Tuning a nanobody against a nucleotidyltransferase family protein

The target is a nucleotidyltransferase family protein from Catalimonadaceae, possibly one domain of a longer chain.

Target sequence: MSAPEQNAIIILAAGSSSRMGQPKQLLPFEGKTLLQRAAEEALKANTAEVWVVLGCNAEKIRGSAEKLPVKIVINSDWASGMGSSIRTGVHAALKSNASLEGICIMLTDQPYVNAKHLEKLIRTHSSTYKPLIASEYKGILGVPAYFHHTYFSALLQLKADQGARKLILKNQQDVTGIAFPQGITDIDTPEDYHLLKRQHNFT

Starting nanobody sequence: EVQLVESGGGLVQPGGSLRLSCAASGGTIRNYVMGWFRQAPGKEREFVAAIVTYDGETAYADSVKGRFTISADNSKNTAYLQMNSLKPEDTAVYYCAKYRDMFPDDWGQGTLVTVSS

Co-folded model of the target and the binder:
């Protein structure tokens, strides 16, 4: 009998929502906020822990997630860039569980990311032994992405203005891509959000 | 396309003050995040301060807290950096940036600040 692998999911929610003009983490989508939806899908993925990294607007956003069984960490350096938020989340997850097998990094602004896809990312490491499992959409490798513990030092050394995609692209020999065409949809502007609402209001 | 033009740099003695301006044209700063970064010779560009123009939330690097104040005037399409109690370590080219999502994206040309006796 083997011990279960322990993984964490880190939801990066520290961004300022520049171009949106309001905290996009709190935008309604199908009766929940974008953050609530992302956290619930991460929780359904049957992983060990779910972390939410807050930063900009943390006080306003915290209430949206605090009743869910997720762990919250605040990145006071959010304005320096996404790399600081990744380091904050990875550091917190490792402090909580130094024996993590891997970490999956995801965002709040990809509304179609779901538990089935997250589980597939994590499971594919176990079956292929590749240390990076990335989502693939429209010829792009990106997040959500699974990082085996052999990449934790690289995540912790990301410069503030770098994202997780930097490591994926730099290390493609270590990457397996999982097709996820819905991953191309992200919410960055009010027009993006309006289009998303319209598509769901006509069903 | 947005253009960002920094001004207000110069030579100042330790303990002195300067006010930097970042005037935007070709696009608005309203509903965006504006930031200041700096780069000393031989070093990487580093974060200094940012302001969320839609609600006034600010963030500062630890090295400048209490000495620098960022502000924005949406009606003038301009962000400002008030720098007080300047130290030789503050010598750098200062860049204004307009953020896209979680990243600074549009950059100005920079203005030199020199702090020396």
């Amino acid at each position: 009998m083997s011990a279960p692998e322990q993984n964490a999911i880190i939801i990066l929610a520290a961004g300022s929502s520049s171009r949106m003009g309001q905290p996009k983490q709190l935008l309604p989508f199908e009766g929940k906020t974008l953050l609530q939806r992302a956290a619930e899908e991460a929780l359904k993925a049957n992983t060990a822990e779910v972390w939410v990294v807050l930063g900009c607007n943390a006080e306003k956003i915290r209430g949206s997630a605090e009743k869910l069984p997720v762990k919250i960490v605040i990145n006071s350096d959010w304005a320096s860039g996404m790399g600081s938020s990744i380091r904050t989340g990875v550091h917190a997850a490792l402090k909580s569980n130094a024996s993590l097998e891997g970490i999956c990094i995801m965002l709040t602004d990809q509304p179609y990311v779901n538990a089935k896809h997250l589980e597939k990312l994590i499971r594919t490491h176990s079956s292929t032994y590749k240390p990076l499992i990335a989502s693939e959409y429209k010829g792009i490798l990106g997040v959500p992405a699974y990082f085996h513990h052999t990449y934790f030092s690289a995540l912790l050394q990301l410069k503030a203005d770098q994202g997780a995609r930097k490591l994926i692209l730099k290390n493609q020999q270590d990457v397996t891509g999982i097709a996820f065409p819905q991953g191309i949809t992200d919410i960055d502007t009010p027009e993006d959000y309006h289009l998303l609402k319209r598509q769901h209001n006509f069903t | 396309e947005v253009q960002l033009v920094e001004s207000g740099g110069g030579l100042v003695q330790p303990g002195g003050s300067l006010r930097l301006s970042c005037a935007a044209s070709g696009g608005t700063i309203r509903n965006y995040v504006m930031g200041w970064f700096r780069q000393a010779p031989g070093k990487e560009r580093e974060f200094v301060a940012a302001i969320v123009t839609y609600d006034g939330e600010t963030a500062y690097a630890d090295s400048v807290k209490g000495r620098f104040t960022i502000s924005a005037d949406n009606s003038k399409n301009t962000a400002y950096l008030q720098m007080n109690s300047l130290k030789p370590e503050d010598t750098a080219v200062y860049y204004c940036a307009k953020y896209r999502d979680m990243f600074p994206d549009d950059w100005g040309q920079g203005t030199l600040v020199t702090v020396s006796s």

The site consists mostly of loops. One, rich in glycine and serine, runs from Ala13 to Pro23 and carries Arg19. Around it lie Lys24, a loop holding Asn57, the largely helical stretch from Trp78 to Met82, and several aspartates. Both chains are numbered sequentially, without an antibody numbering scheme.

Every structure and outcome here is computed, and no affinity is measured. Each variant is built on and compared with the baseline, the best design up to that point.

Variant 1. Our calculations indicate that changing valine 33 to tyrosine in CDR1 disfavors complex formation. The valine lies against target Ser16 and Ser18, with a backbone hydrogen bond to Ser18. With tyrosine the model cannot place the binder reliably, perhaps because the ring is too big to sit so near the loop. The starting design remains the baseline.

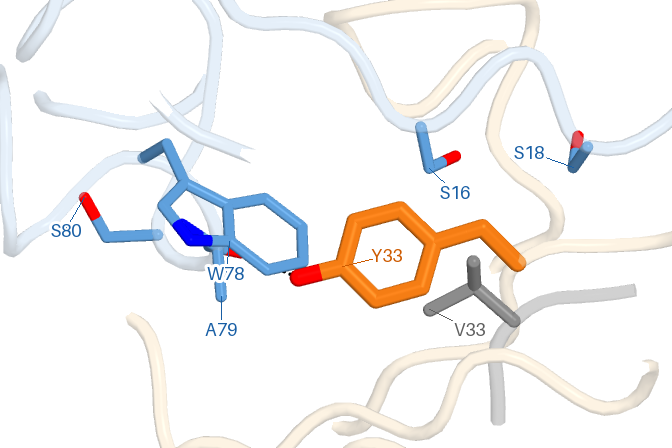
Binder valine 33 to tyrosine near target Ser16, Ser18 and Trp78, with the old side chain gray, the new one orange and target residues blue. Here and below, any dashes link polar atoms that lie close in one sampled model; the text follows the consensus of the predictions, so the two can differ.

Variant 2. Predicted binding after changing tyrosine 32 to histidine in CDR1 is weaker. The tyrosine rests against target Arg19, and histidine yields no dependable complex. Its smaller ring may be a poorer partner for arginine. The edit is dropped.

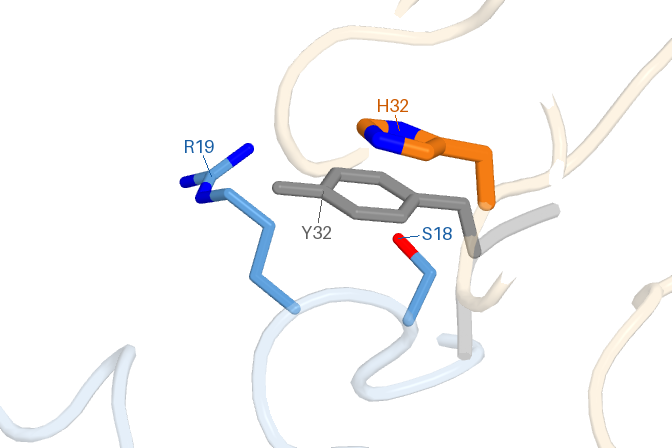
Binder tyrosine 32 to histidine beside target Ser18 and Arg19.

Variant 3. Introduced together, tyrosine 54 to tryptophan in CDR2 and aspartate 101 to asparagine in CDR3 produce a predicted loss in binding. The tyrosine hydrogen-bonds to target Asn57 and the Ser16 backbone while covering Gly21 and Gln22. The aspartate forms a salt bridge with target Lys24. The edits remove a hydroxyl and a charge, but the new placement is uncertain and either could be responsible. Neither is kept.

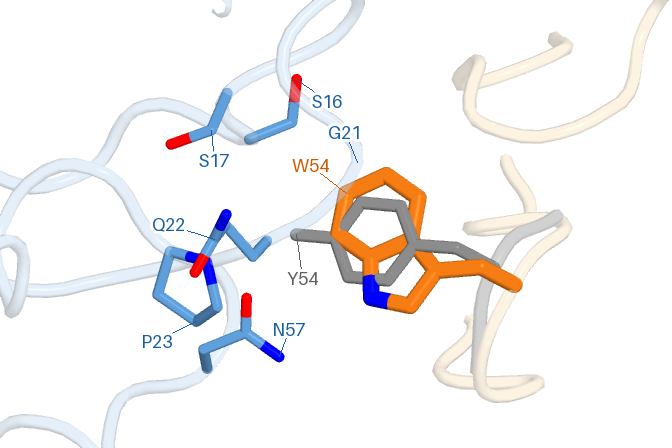
Binder tyrosine 54 to tryptophan among target Ser16, Gly21, Gln22 and Asn57.

Variant 4. Next is tyrosine 99 to leucine in CDR3, and predicted affinity worsens. The tyrosine links two parts of the site, bonding through its backbone to target Ser18 while touching Ala79 and hydrogen-bonding to that residue's backbone. Leucine lacks the reach and the hydroxyl, which may be why no clear binding mode emerges. Tyrosine stays.

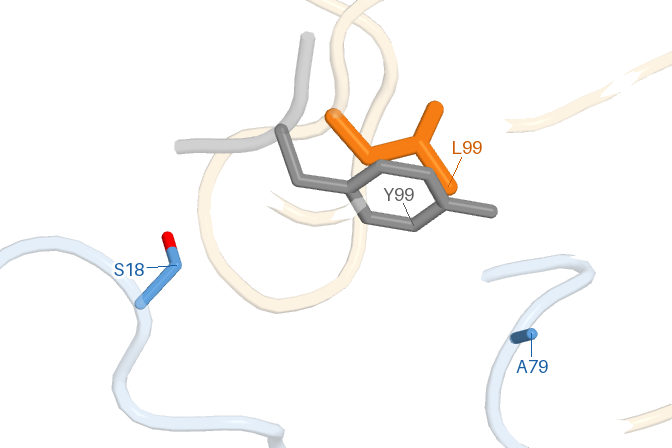
Binder tyrosine 99 to leucine with target Ser18 and Ala79.

Variant 5. Per the model, binding moves upward after changing phenylalanine 103 to aspartate in CDR3. The ring lies across target Met82, Asp161 and Gln162, whereas the aspartate hydrogen-bonds to the Met82 backbone. Binder Glu57 also gains contact with target Cys56. A well-placed polar bond seems worth more here than hydrophobic bulk. This becomes the baseline.

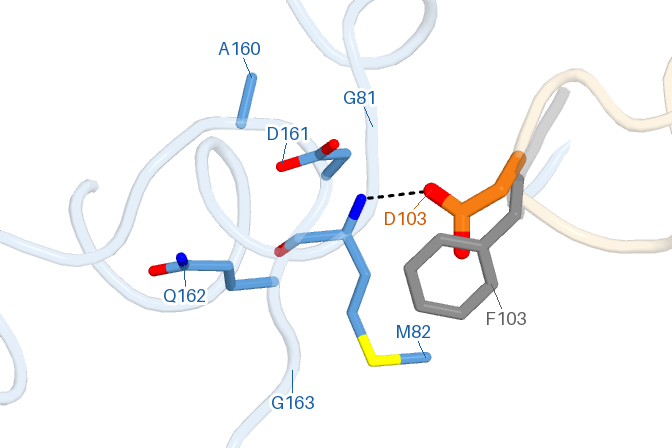
Binder phenylalanine 103 to aspartate near target Met82, Asp161 and Gln162.

Variant 6. Our calculations indicate that tyrosine 32 to aspartate, with aspartate 55 to asparagine in CDR2, strongly favors complex formation. Instead of leaning on target Arg19, position 32 now hydrogen-bonds to its backbone and to Ser18. Position 55 trades a salt bridge with target Lys60 for a hydrogen bond to target Asn57. Binder Asp105 and Asp106 also gain salt bridges with Arg19, possibly because the departing ring frees it. The credit cannot be divided, and both edits enter the baseline.

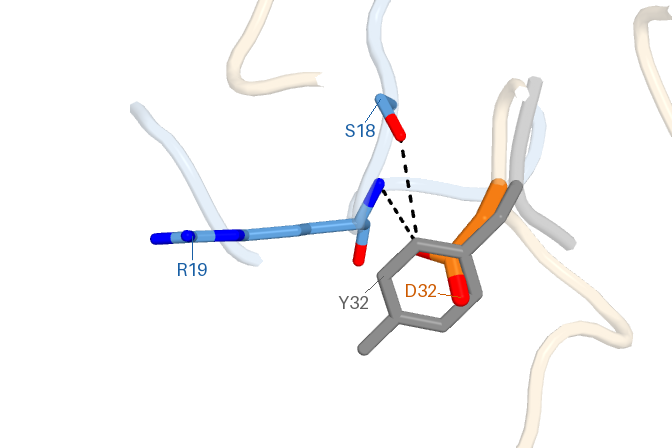
Binder tyrosine 32 to aspartate beside target Ser18 and Arg19.

Variant 7. Modelled binding after changing aspartate 103 to leucine is weaker. Leucine touches target Gly81, Met82 and Asp161 but gives up the hydrogen bond to the Met82 backbone. Binder Met102 picks up a backbone bond there, yet both new salt bridges to Arg19 disappear. As with phenylalanine, hydrophobic contact seems a poor substitute, so aspartate stays.

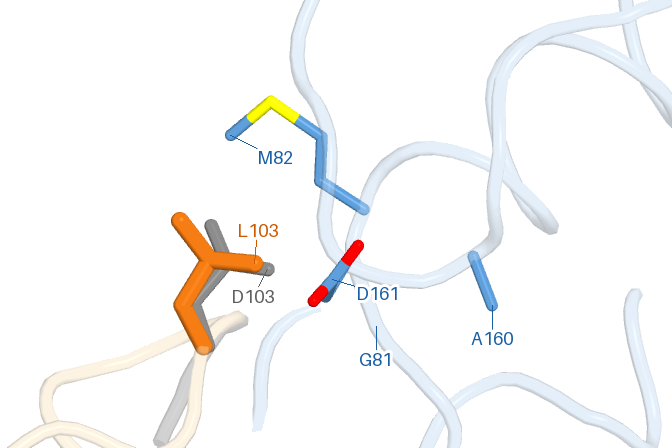
Binder aspartate 103 to leucine near target Gly81, Met82 and Asp161.

Variant 8. Introduced into the baseline's CDR3, aspartate 101 to proline and aspartate 106 to glutamate produce a large predicted loss in binding. Binder Asp101 bonds to target Ser16, Ser17 and Lys24, while Asp106 pairs with Arg19. Proline has neither a charge nor a backbone NH, making it the likelier cause on chemical grounds, but the model finds no trustworthy arrangement and the edits are not separated. Both are discarded.

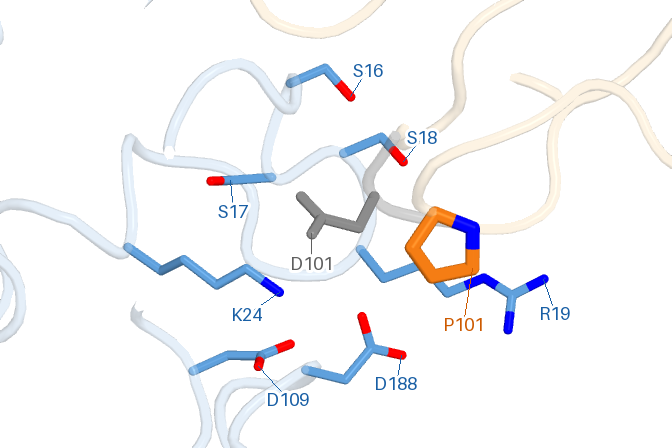
Binder aspartate 101 to proline among target Ser16, Ser17 and Lys24.

Variant 9. With tyrosine 54 to asparagine, predicted affinity worsens sharply. Asparagine makes no lasting contact, probably being too short to span target Ser16, Gly21, Gln22 and Asn57 as the tyrosine does. Binder Asn31 and Asp32 also lose their hydrogen bonds to the Arg19 loop, suggesting that the ring helps seat CDR1. The baseline stands.

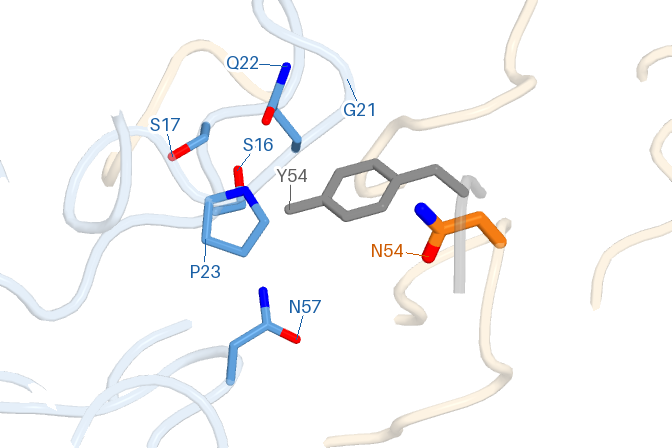
Binder tyrosine 54 to asparagine among target Ser16, Gly21, Gln22 and Asn57.

Variant 10. Per the model, binding moves downward after changing aspartate 32 to glutamate. The charge is the same, but the hydrogen bonds to target Ser18 and the Arg19 backbone give way to a glancing touch on Ser18. Neighboring binder Asn31 loses its hold too. One extra methylene apparently spoils the geometry, and aspartate is retained.

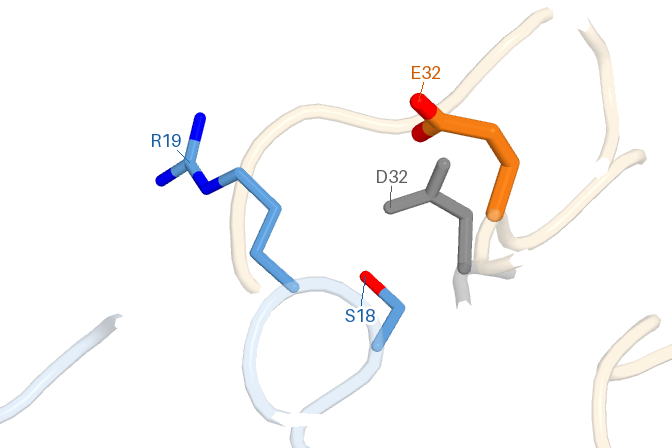
Binder aspartate 32 to glutamate beside target Ser18 and Arg19.

Variant 11. Our calculations indicate that asparagine 31 to isoleucine in CDR1 strongly disfavors complex formation. The asparagine sits against target Gly21 and bonds backbone to backbone with Arg19. Isoleucine holds no persistent contact, and binder residues 32 and 33 lose their original hydrogen bonds as the contacts rearrange. A branched side chain may distort the loop and so disrupt even main-chain bonds. Asparagine stays.

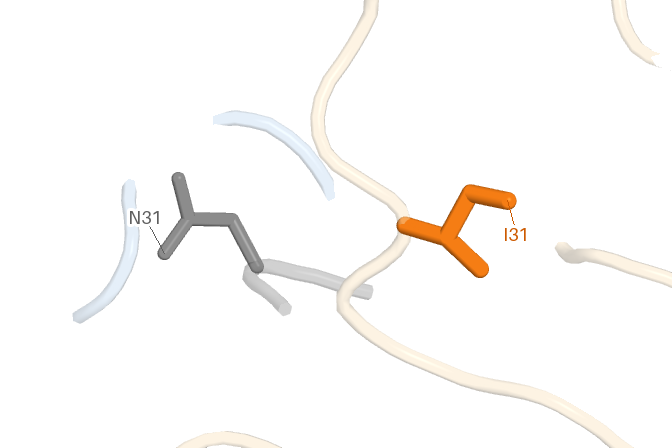
Binder asparagine 31 to isoleucine, with the old binder laid onto the new pose and no target residue near enough to draw.

Variant 12. Predicted binding after changing aspartate 32 to alanine and tyrosine 54 to glycine is much weaker. Alanine only grazes target Ser18, and glycine keeps none of the tyrosine's contacts with Ser16, Gly21, Gln22 and Asn57. Both side chains lose their hydrogen-bonding groups at once, so their shares of the loss are unknown. Neither edit is carried forward.

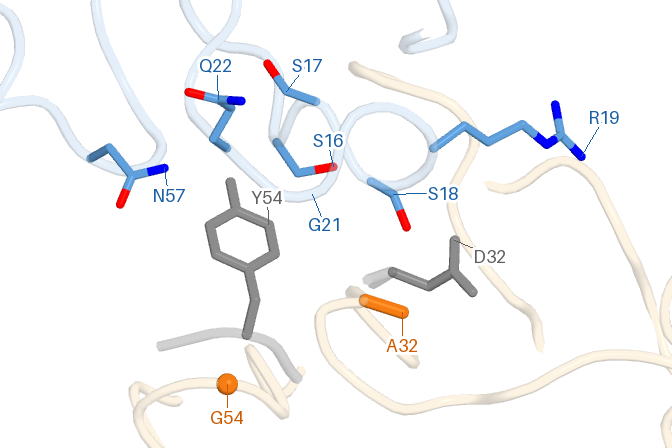
Binder tyrosine 54 to glycine and aspartate 32 to alanine, with target Ser16, Ser18, Arg19, Gly21 and Asn57.

Variant 13. Introduced into the baseline, valine 33 to alanine produces a large predicted gain in binding. Alanine sheds the valine's contact with the target serines but keeps the backbone bond to Ser18. Binder Asp101 now fits against target Gly15 and Lys24 and adds a hydrogen bond to the Ser16 backbone. Less bulk probably lets CDR3 settle closer, consistent with tyrosine's result at position 33. This is the new baseline.

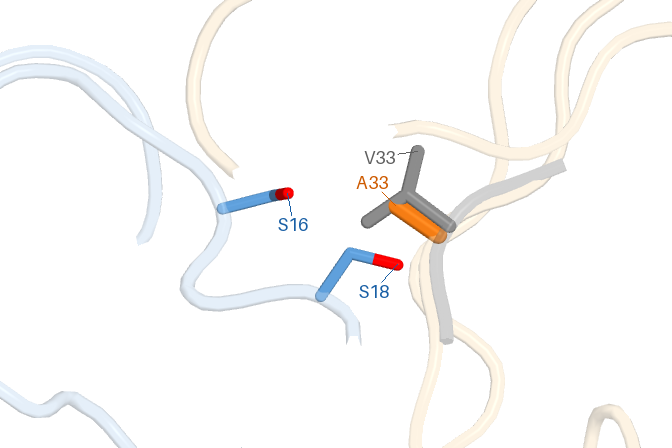
Binder valine 33 to alanine beside target Ser16 and Ser18.

Variant 14. With glutamate 57 to asparagine in CDR2, predicted affinity is roughly maintained. The glutamate touches target Cys56 and hydrogen-bonds to the backbone of target Asn57. The replacement still bonds to that target asparagine, so the charge appears dispensable. Without a gain, the baseline keeps glutamate.

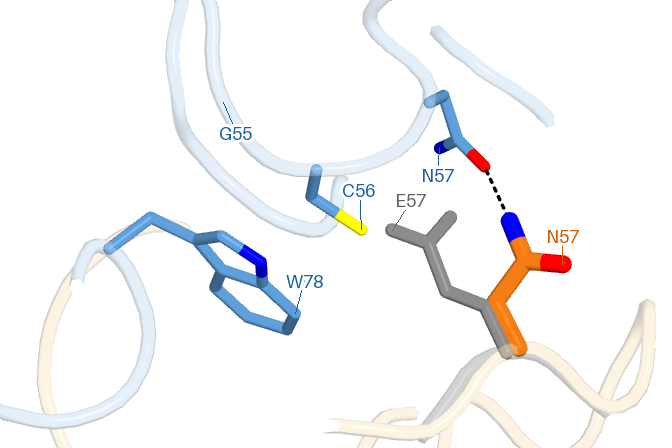
Binder glutamate 57 to asparagine near target Cys56 and Asn57.

Variant 15. Per the model, binding moves far downward after changing tyrosine 99 to alanine and aspartate 103 to glutamate. Alanine removes the ring that reaches target Ala79, and glutamate lengthens the side chain that bonds to the Met82 backbone. Either could matter, and the complex is too uncertain to show which. Both are set aside.

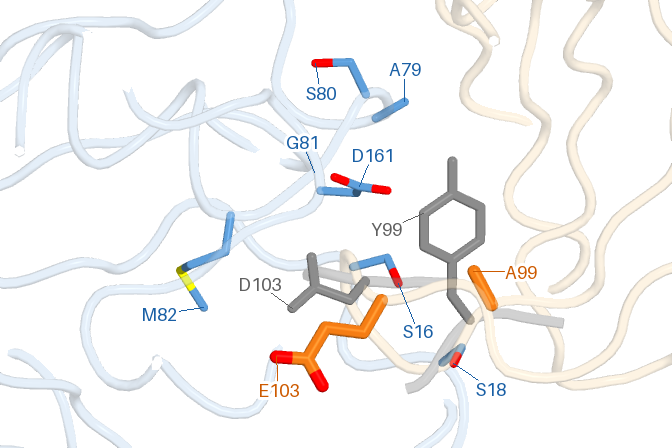
Binder tyrosine 99 to alanine and aspartate 103 to glutamate, with target Ser18, Ala79 and Met82.

Variant 16. Our calculations indicate that valine 52 to glycine in CDR2, with arginine 100 to glutamate in CDR3, strongly disfavors complex formation. Glycine loses the valine's contact with target Trp78. The charge reversal turns a repulsion from target Arg19 into a salt bridge, but forfeits bridges to Asp186 and Asp188 and puts a negative charge near the latter. Relieving one repulsion can create another, although the glycine may also explain the loss. The baseline is unchanged.

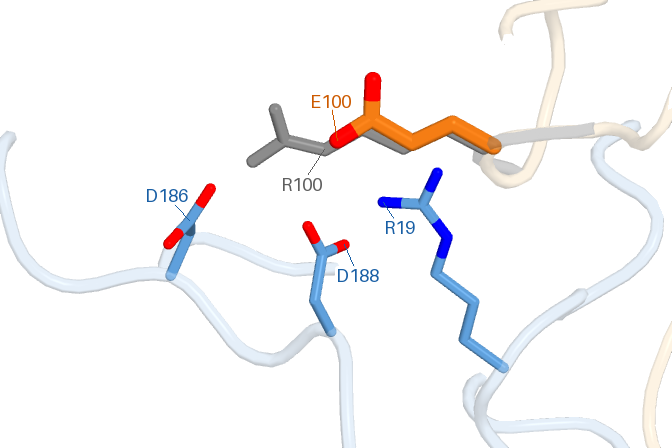
Binder arginine 100 to glutamate with target Arg19, Asp186 and Asp188.

Variant 17. Modelled binding after changing lysine 98 to aspartate and methionine 102 to leucine, both in CDR3, is weaker. Where the lysine merely brushes target Ser18 and Arg19, aspartate bonds to both. Leucine keeps the methionine's contacts with target Leu12, Gly15 and Met82, adding Ala14 and a backbone bond to Met82. These local gains do not explain the result. The cost may lie with binder Asp32 and Asp101, which lose bonds to Ser18 and Ser16, respectively. Neither edit is kept.

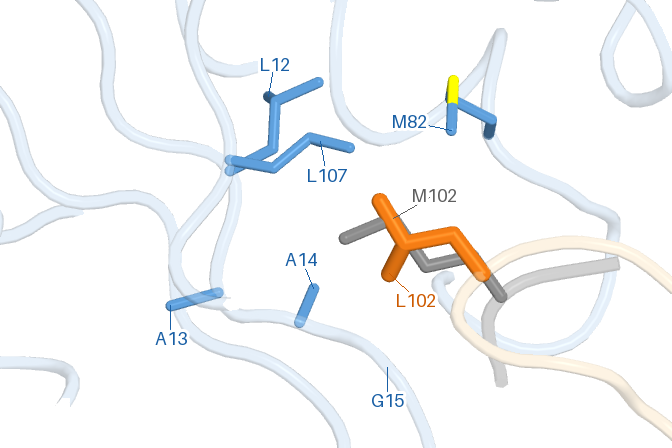
Binder methionine 102 to leucine among target Leu12, Ala14, Gly15 and Met82.

Variant 18. Introduced together, alanine 50 to glutamine in CDR2 and aspartate 103 to threonine produce a large predicted loss in binding. Glutamine presses on target Trp78 and Ala79, where alanine only skims Ala79, while binder Ala59 loses contact with Trp78. Threonine gives up the hydrogen bond to the Met82 backbone. Crowding, the missing bond or both could be responsible, and the edits are dropped.

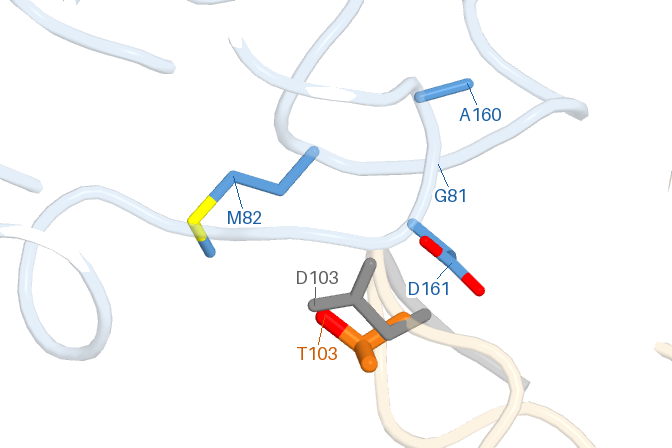
Binder aspartate 103 to threonine near target Met82 and Asp161.

The best design overall is variant 13, which carries tyrosine 32 to aspartate, valine 33 to alanine, aspartate 55 to asparagine and phenylalanine 103 to aspartate. Its interface is modelled with confidence, and its predicted binding is far better than the starting design's.

Final sequence: EVQLVESGGGLVQPGGSLRLSCAASGGTIRNDAMGWFRQAPGKEREFVAAIVTYNGETAYADSVKGRFTISADNSKNTAYLQMNSLKPEDTAVYYCAKYRDMDPDDWGQGTLVTVSS

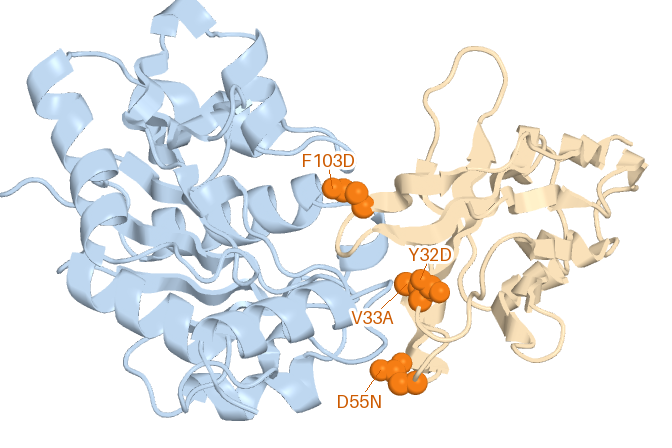
The final complex, with the target pale blue, the binder pale orange and the side chains that differ from the start as orange spheres.

The predictions favor a binder that fits closely against the target loop from Ser16 to Gln22 and hydrogen-bonds to its backbone. On the binder, that means asparagine at 31, a short acidic side chain at 32, a small one at 33 and tyrosine at 54. In CDR3, they favor tyrosine at 99 to reach target Ala79, and aspartate at 103 to bond with the Met82 backbone.

Support is less direct, coming only from paired edits, for binder Asp101 against target Lys24, Arg100 against Asp186 and Asp188, Met102 near Leu12, Val52 on Trp78, and Asn55 by target Asn57. Binder position 57 accepts either glutamate or asparagine. The predictions argue against bulk at 33, isoleucine at 31, a longer acid at 32, hydrophobic side chains at 103, shortening either tyrosine, and adding contacts at the expense of the hydrogen bonds around target Ser16 and Ser18.